Client: How does a binder grip a site made largely of helical alanines, with little to offer but methyl groups, backbone and scattered charges? The target is maleylpyruvate isomerase from Micrococcales, and the binder is a nanobody.

Target sequence: MAASSHLADNLALLEVETAALLRTASTLDEVSVREGSLCEGWSRAHVLSHLARNADALGNLVHWAVTGEPTPMYASPEARDADIEDGARRPLSAILADLEASAARFAAAAPALAGGPEAAEVEMRGGVRVSGGSLPTLRLREVVFHHVDLHAGYGFADADAGFVRRSVDHAVGRLHAPDLSLTLRSREGGEWTVGGGGQEVTGTDAALLTWLARGVDLGLSSDRPVPAPPPWG

Starting nanobody: QWQLVESGGGLVQAGGSLRLSCTASGFTISDSLLGWYRQTAGNEREWVAFITPPGNTLYADSVKGRFTISRDNAKNTVYLQMNSLKPEDTAVYYCAAVDLKSYRLSWGQGTPVTVSS

Predicted starting complex, target first:
Amino acid sequence: MAASSHLADNLALLEVETAALLRTASTLDEVSVREGSLCEGWSRAHVLSHLARNADALGNLVHWAVTGEPTPMYASPEARDADIEDGARRPLSAILADLEASAARFAAAAPALAGGPEAAEVEMRGGVRVSGGSLPTLRLREVVFHHVDLHAGYGFADADAGFVRRSVDHAVGRLHAPDLSLTLRSREGGEWTVGGGGQEVTGTDAALLTWLARGVDLGLSSDRPVPAPPPWG
Amino acid sequence: QWQLVESGGGLVQAGGSLRLSCTASGFTISDSLLGWYRQTAGNEREWVAFITPPGNTLYADSVKGRFTISRDNAKNTVYLQMNSLKPEDTAVYYCAAVDLKSYRLSWGQGTPVTVSS
């Protein structure tokens, strides 16, 4: 397989999931877009505005990976927060236009990552170093997870099954939970050990991801009460 | 003004081949990300293949092994060689170019391809 095989797959998934996000966003109106999302303190308008700013911020990192010119995601944490708040105040039509245009800019730029730029290191906000090749996955995660956060009928069960499984893998790998000792099993055949293992918790990949990412139990099974997960980060 | 003009579409039997061409004017293709997209009736436009300025290529899984993107910088032209065509390849095919400094996207007008069984 060529070094860019994951890139092609991730771009194809991003196209599908972005279209799904845009369809959900188009069902909102001025009243519903101002209602709360599953992100504490953020309305649906905030979530959509964040997704637009995130597309351009990750696009800056694509530029950096391709050219070698340092191009930070955001000017500052304060600028990021202000841009999201300002974006959320706009009419829905402006929010939707921005969401679509910004997503299109990222999608158009990302194929340039093919080859050497996939291995190039860039810095996310907070100084975390990532490879250029990971940028489409980071965008895909933003699109799918915040699509769920819109609380408008889309859940992880509606996302691409392979991406959901990889997202469980990623969530478990990032988990910092010294008080948990669990064996997670998915009905689709996945298995993960948290801490030293032990108590079995079973569900679909989507249900496990919902619990890991948002702390919500959508039908997990165990012989004992399912513990609260650590805060989603 | 960036312009892209596609040619080479048409009607072909399943298993056949076509070569699409896209000639650029107003810019030099060697500095651009070039690609082919396609659109079937009732669906959104989907990407098919890309070629980067150094010449690295990317293909959608549905066409990998059957389609080849290439370019001729001297003719300012990008190509899509389509082999082993299937009825599901029936679509309008669009050439696209991305300026990697501005991320400005330019489209051609499209060239229809019909693959009959």

Consultant: Such a surface generally calls for closely matched shapes. The structures and outcomes I describe are a model's predictions, plausible but unverified by measurement. Every substitution is in the nanobody and is compared with the template, the best design so far. Numbering is sequential along each chain, with no antibody scheme.

Client: Val98 in CDR3 rests against target Ala108. Is binding impaired by Val98Phe?

Consultant: Yes, severely, in the prediction. No reliable pose emerges, so this template may not accommodate the larger ring.

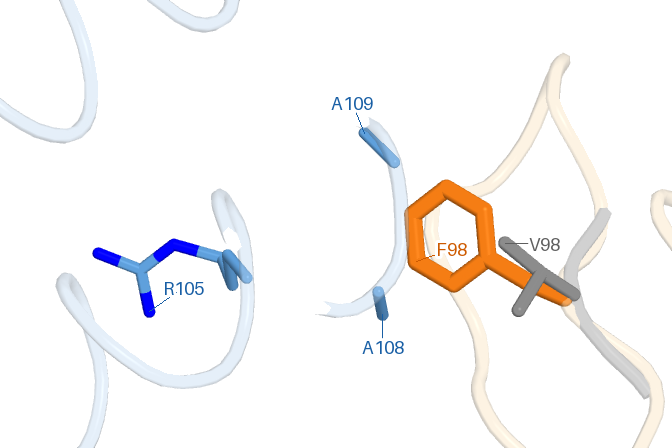
Val98Phe is shown with the old side chain in gray, the new one in orange, and target Arg105, Ala108 and Ala109 in blue. Here and below, any dashes link polar atoms that lie close in one sampled model; the text counts only contacts that most of the models share.

Client: Leu58 in CDR2 touches target Ser4, Leu7, Ala8 and Pro111. Does Leu58Phe tend to improve or spoil binding?

Consultant: It is predicted to spoil it badly. The nanobody finds no convincing position, perhaps because a rigid ring fits poorly among those residues.

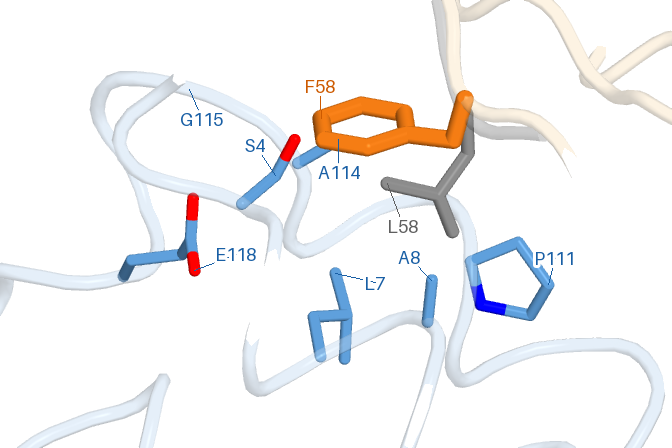
Leu58Phe is overlaid on the template's pose near target Ser4, Leu7, Ala8 and Pro111.

Client: Phe50 in CDR2 lies against target Pro111. How does Phe50Leu fare compared with the template?

Consultant: Far worse in the model, with no dependable complex. Aromatic faces pair well with proline rings, and leucine probably cannot reproduce that fit.

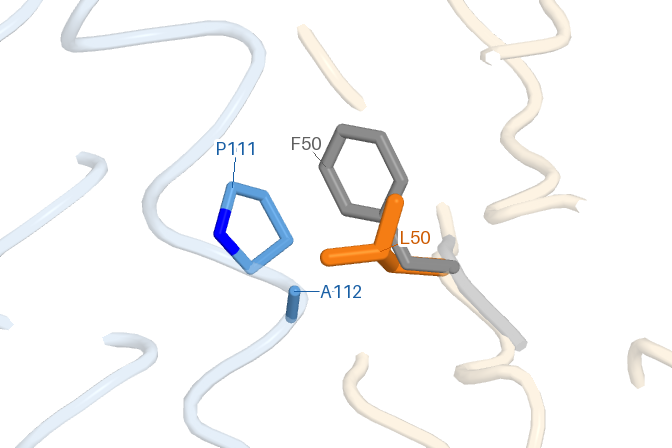
Phe50Leu is overlaid on the template's pose beside target Pro111 and Ala112.

Client: Would Leu58Pro, replacing the leucine that touches target Leu7 and Pro111, help or hurt?

Consultant: Hurt greatly, by prediction. The placement becomes uncertain. Proline has less reach and no backbone NH, so it may disturb both packing and local structure.

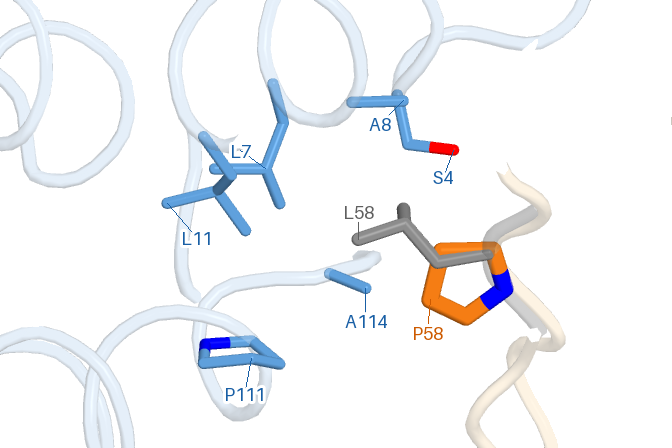
Leu58Pro is laid onto the template's pose near target Leu7, Ala8 and Pro111.

Client: Leu33 in CDR1 meets target Pro111 and Ala112. Does Leu33Lys impair binding?

Consultant: Yes, predicted binding suffers heavily, and no clear pose remains. Burying a charge against this nonpolar patch is probably costly.

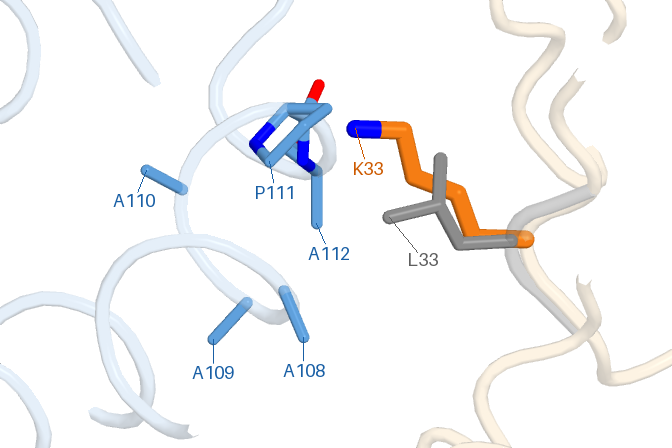
Leu33Lys is laid onto the template's pose beside target Pro111 and Ala112.

Client: At that same contact, does Leu33Ile improve or spoil binding?

Consultant: It greatly improves predicted binding, and this variant becomes the template. Isoleucine still touches target Pro111 and Ala112. Binder Glu44 gains a salt bridge to target Arg23 and binder Trp47 reaches target Ala12, although binder Glu46 nears the like-charged target Glu15, and binder Leu58 and Tyr103 lose some packing. Branching closer to the backbone may reseat the whole nanobody.

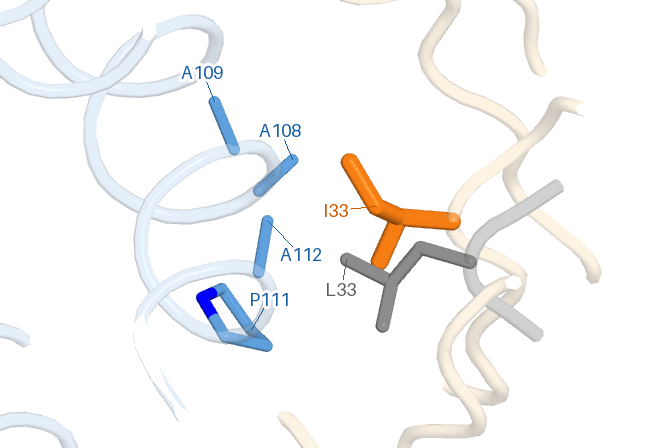
Leu33Ile is shown with target Ala108, Ala109, Pro111 and Ala112.

Client: Binder Leu105 in CDR3 covers target Ala104, Arg105 and Ala108. How does Leu105Ile fare?

Consultant: Much worse, as computed, with no trustworthy pose. The two side chains are similarly hydrophobic, so shape is the likely cause.

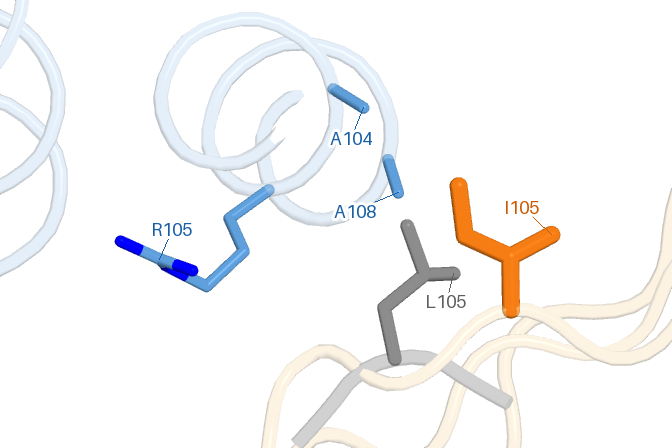
Leu105Ile is shown with target Ala104, Arg105 and Ala108.

Client: Leu100 in CDR3 touches target Val66 in this template. Would Leu100Thr help or hurt?

Consultant: It is expected to hurt considerably. The model settles on no arrangement, possibly because threonine is too short and polar to keep that hydrophobic contact.

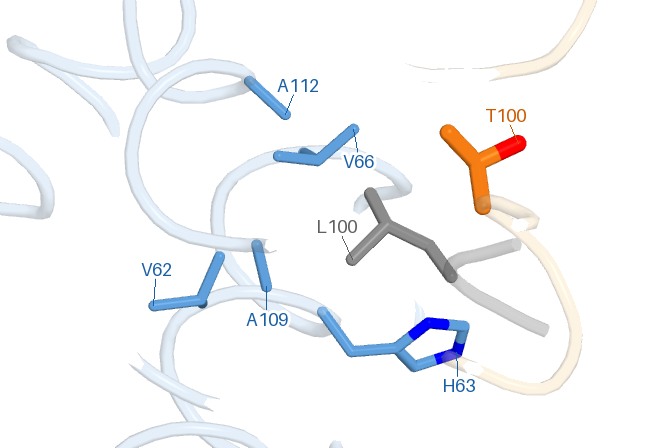
Leu100Thr appears near target Val62, His63 and Val66.

Client: Binder Val98 now contacts target Ala108 and Ala109. Is binding impaired by Val98Phe on this template?

Consultant: Not at all; predicted binding is enhanced, and the substitution is carried forward. The ring keeps both alanines and adds target Arg105, while binder Tyr103 trades a hydrogen bond to the backbone of target Phe106 for one to target Asp56. Only Leu33Ile separates this from the earlier Val98Phe variant, so its seating may make room for the ring.

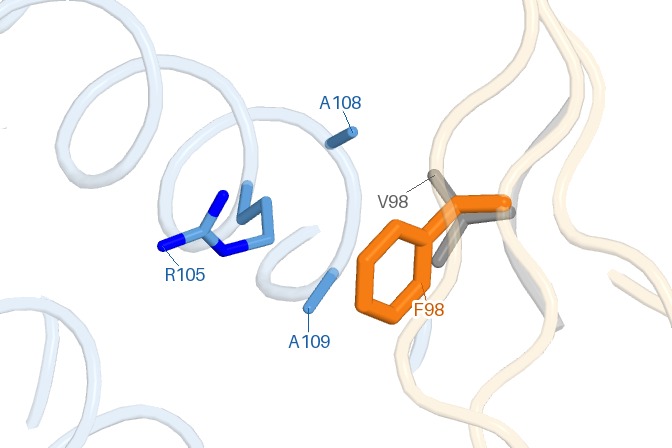
Val98Phe appears with target Arg105, Ala108 and Ala109.

Client: Does Phe50Trp, enlarging the ring on target Pro111, tend to improve or spoil binding?

Consultant: It spoils modelled binding badly, leaving no credible pose. Aromaticity alone seems insufficient, and the indole is probably too bulky.

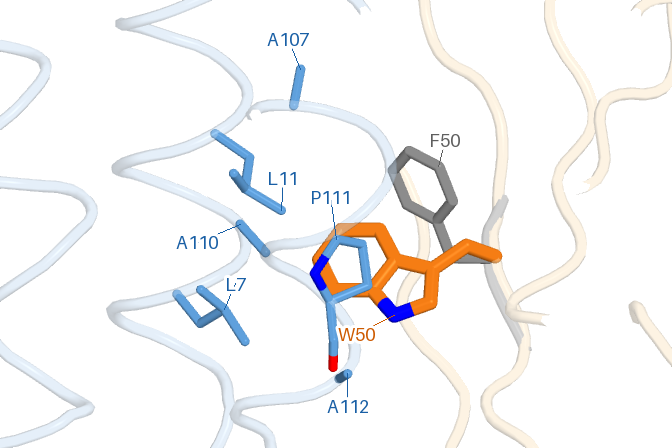
Phe50Trp is overlaid on the template's pose near target Leu7, Leu11 and Pro111.

Client: Binder Ile33 sits on target Pro111 and Ala112. How does Ile33Asn compare?

Consultant: It fares worse in the prediction. Asparagine keeps target Ala112 and hydrogen-bonds to the backbone of target Ala108 and Ala109, but loses the proline, and binder Leu100 leaves target Val66. The new bonds apparently do not repay the lost packing.

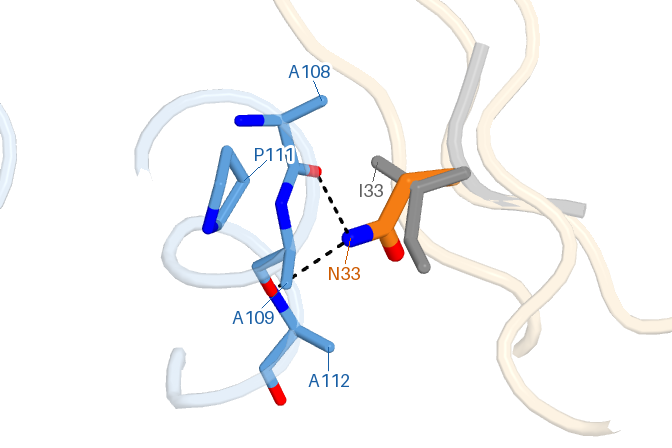
Ile33Asn is shown beside target Ala108, Ala109, Pro111 and Ala112.

Client: Binder Phe98 lies across target Arg105, Ala108 and Ala109. Would Phe98Tyr help or hurt?

Consultant: Hurt, according to the model. The ring keeps those partners, but binder Tyr103 exchanges target Asp56 for target His63, and binder Leu100 loses target Val66. The hydroxyl may nudge CDR3 out of place.

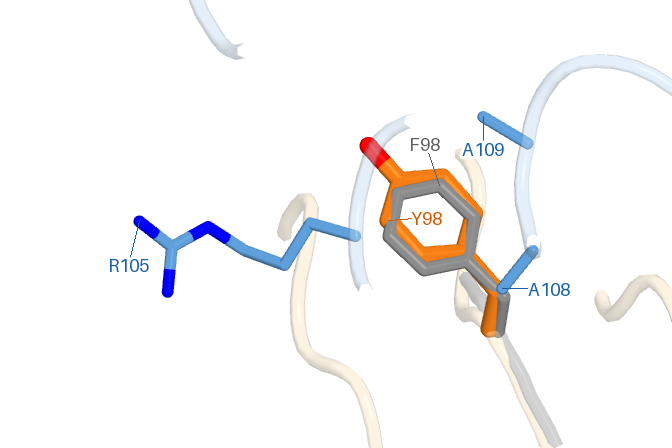
Phe98Tyr is shown beside target Arg105, Ala108 and Ala109.

Client: Is binding impaired by Ile33Phe, at the contact with target Pro111 and Ala112?

Consultant: Yes, the predicted loss is large, and the complex is poorly defined. A ring probably needs more room than this position offers.

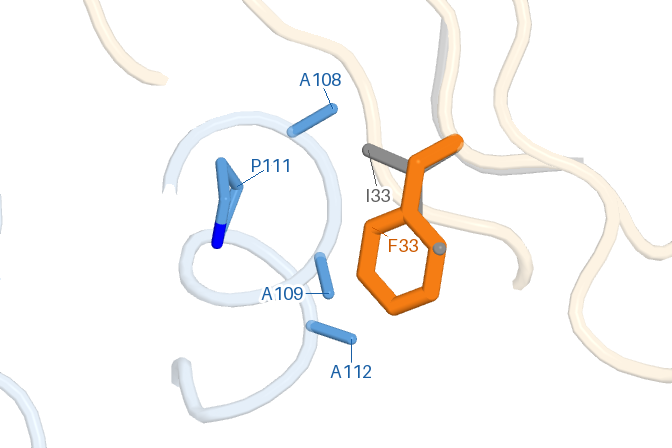
Ile33Phe is laid onto the template's pose near target Pro111 and Ala112.

Client: Does Phe50Ile, removing the ring against target Pro111, improve or spoil binding?

Consultant: It is computed to spoil it severely. Isoleucine still touches the proline, and binder Tyr103 loses its hydrogen bond to target Asp56. Those contacts hardly explain so large a drop.

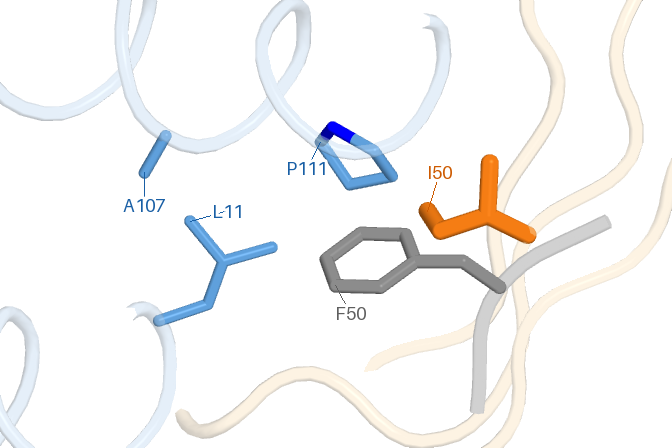
Phe50Ile appears with target Leu11, Ala107 and Pro111.

Client: Binder Leu58 currently touches target Ser4, Leu7 and Pro111. How does Leu58Gln fare?

Consultant: Far worse, by prediction, without a reliable placement. A polar amide likely suits this mostly hydrophobic spot poorly.

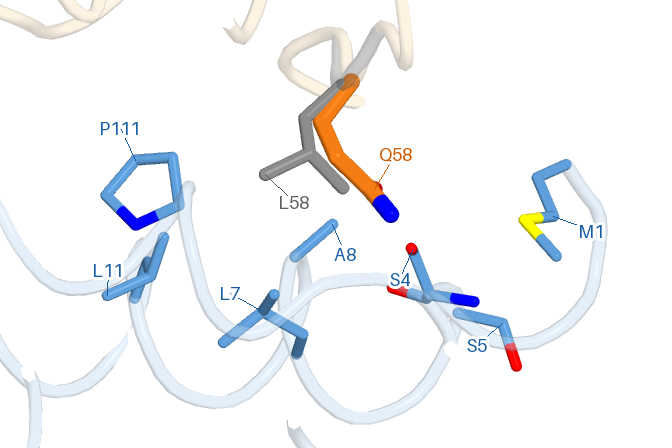
Leu58Gln is overlaid on the template's pose near target Ser4, Leu7 and Pro111.

Client: Asn56 in CDR2 touches target Ala114 and hydrogen-bonds to its backbone. Would Asn56Ile help or hurt?

Consultant: Help, the model suggests, and this becomes the template. Isoleucine gives up the hydrogen bond but contacts both target Ala3 and Ala114. Binder Leu58 regains target Ala8, while binder Thr52 leaves target Pro111. The added nonpolar packing plausibly outweighs the lost bond.

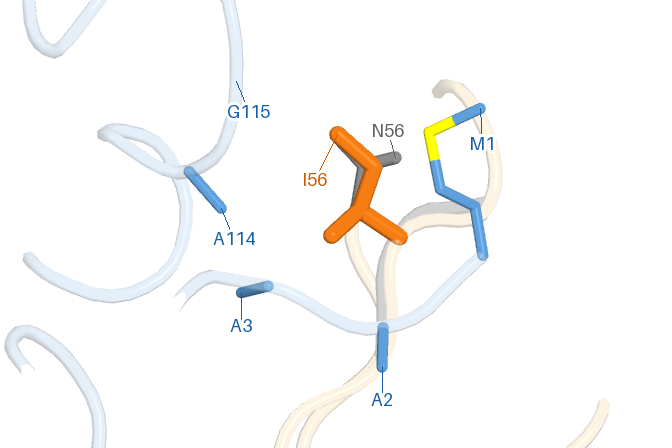
Asn56Ile appears with target Ala3, Ala114 and Gly115.

Client: Ser102 in CDR3 makes no lasting contact with the target. Does Ser102Thr impair binding?

Consultant: No, predicted binding is about the same, and the template keeps serine. Threonine has no consistent partner either, which probably explains the indifference.

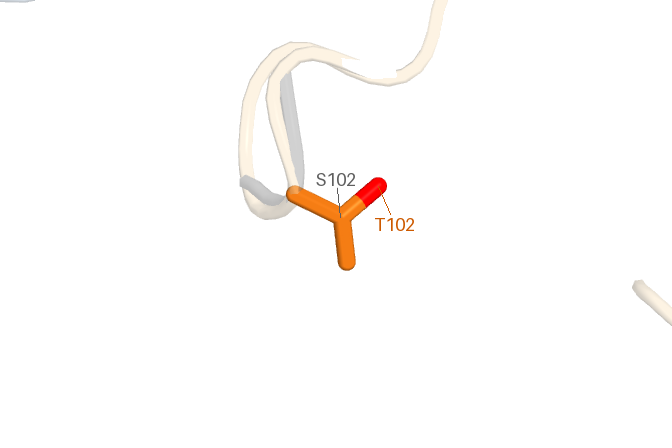
Ser102Thr is shown with no target residue close enough to draw.

Client: Which design is best overall?

Consultant: The one combining Leu33Ile, Val98Phe and Asn56Ile. It is predicted to be far better than the start, with a confidently modelled interface.

Its sequence: QWQLVESGGGLVQAGGSLRLSCTASGFTISDSILGWYRQTAGNEREWVAFITPPGITLYADSVKGRFTISRDNAKNTVYLQMNSLKPEDTAVYYCAAFDLKSYRLSWGQGTPVTVSS

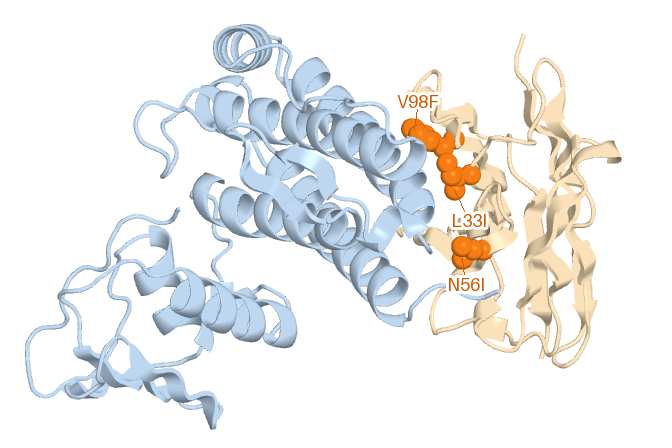
The final complex shows the target in pale blue and the binder in pale orange, with binder Ile33, Ile56 and Phe98 as orange spheres.

Client: What does this target want from a binder?

Consultant: The predictions favor precisely shaped hydrophobic side chains. Around target Pro111, they favor a compact, branched isoleucine at binder position 33, a phenyl ring at 50 and leucine at 58, with isoleucine at 56 bridging nearby loop alanines. In CDR3, they favor leucine at 100 against target Val66, and leucine at 105 and phenylalanine at 98 over target Arg105 and Ala108. That phenylalanine helps alongside binder Ile33, but not Leu33.

Binder Trp47 and Tyr103, the backbone hydrogen bonds of binder Thr57 and the salt bridge from binder Glu44 add modelled support, though no variant tests them directly. Also untested are the like-charge pairings of binder Glu46 and Asp61 with target Glu15 and Asp9, respectively.

The predictions argue against polar or charged replacements at the hydrophobic positions, rings at 33 or 58, and a larger or nonaromatic side chain at 50. They also warn against treating leucine and isoleucine as interchangeable on this surface.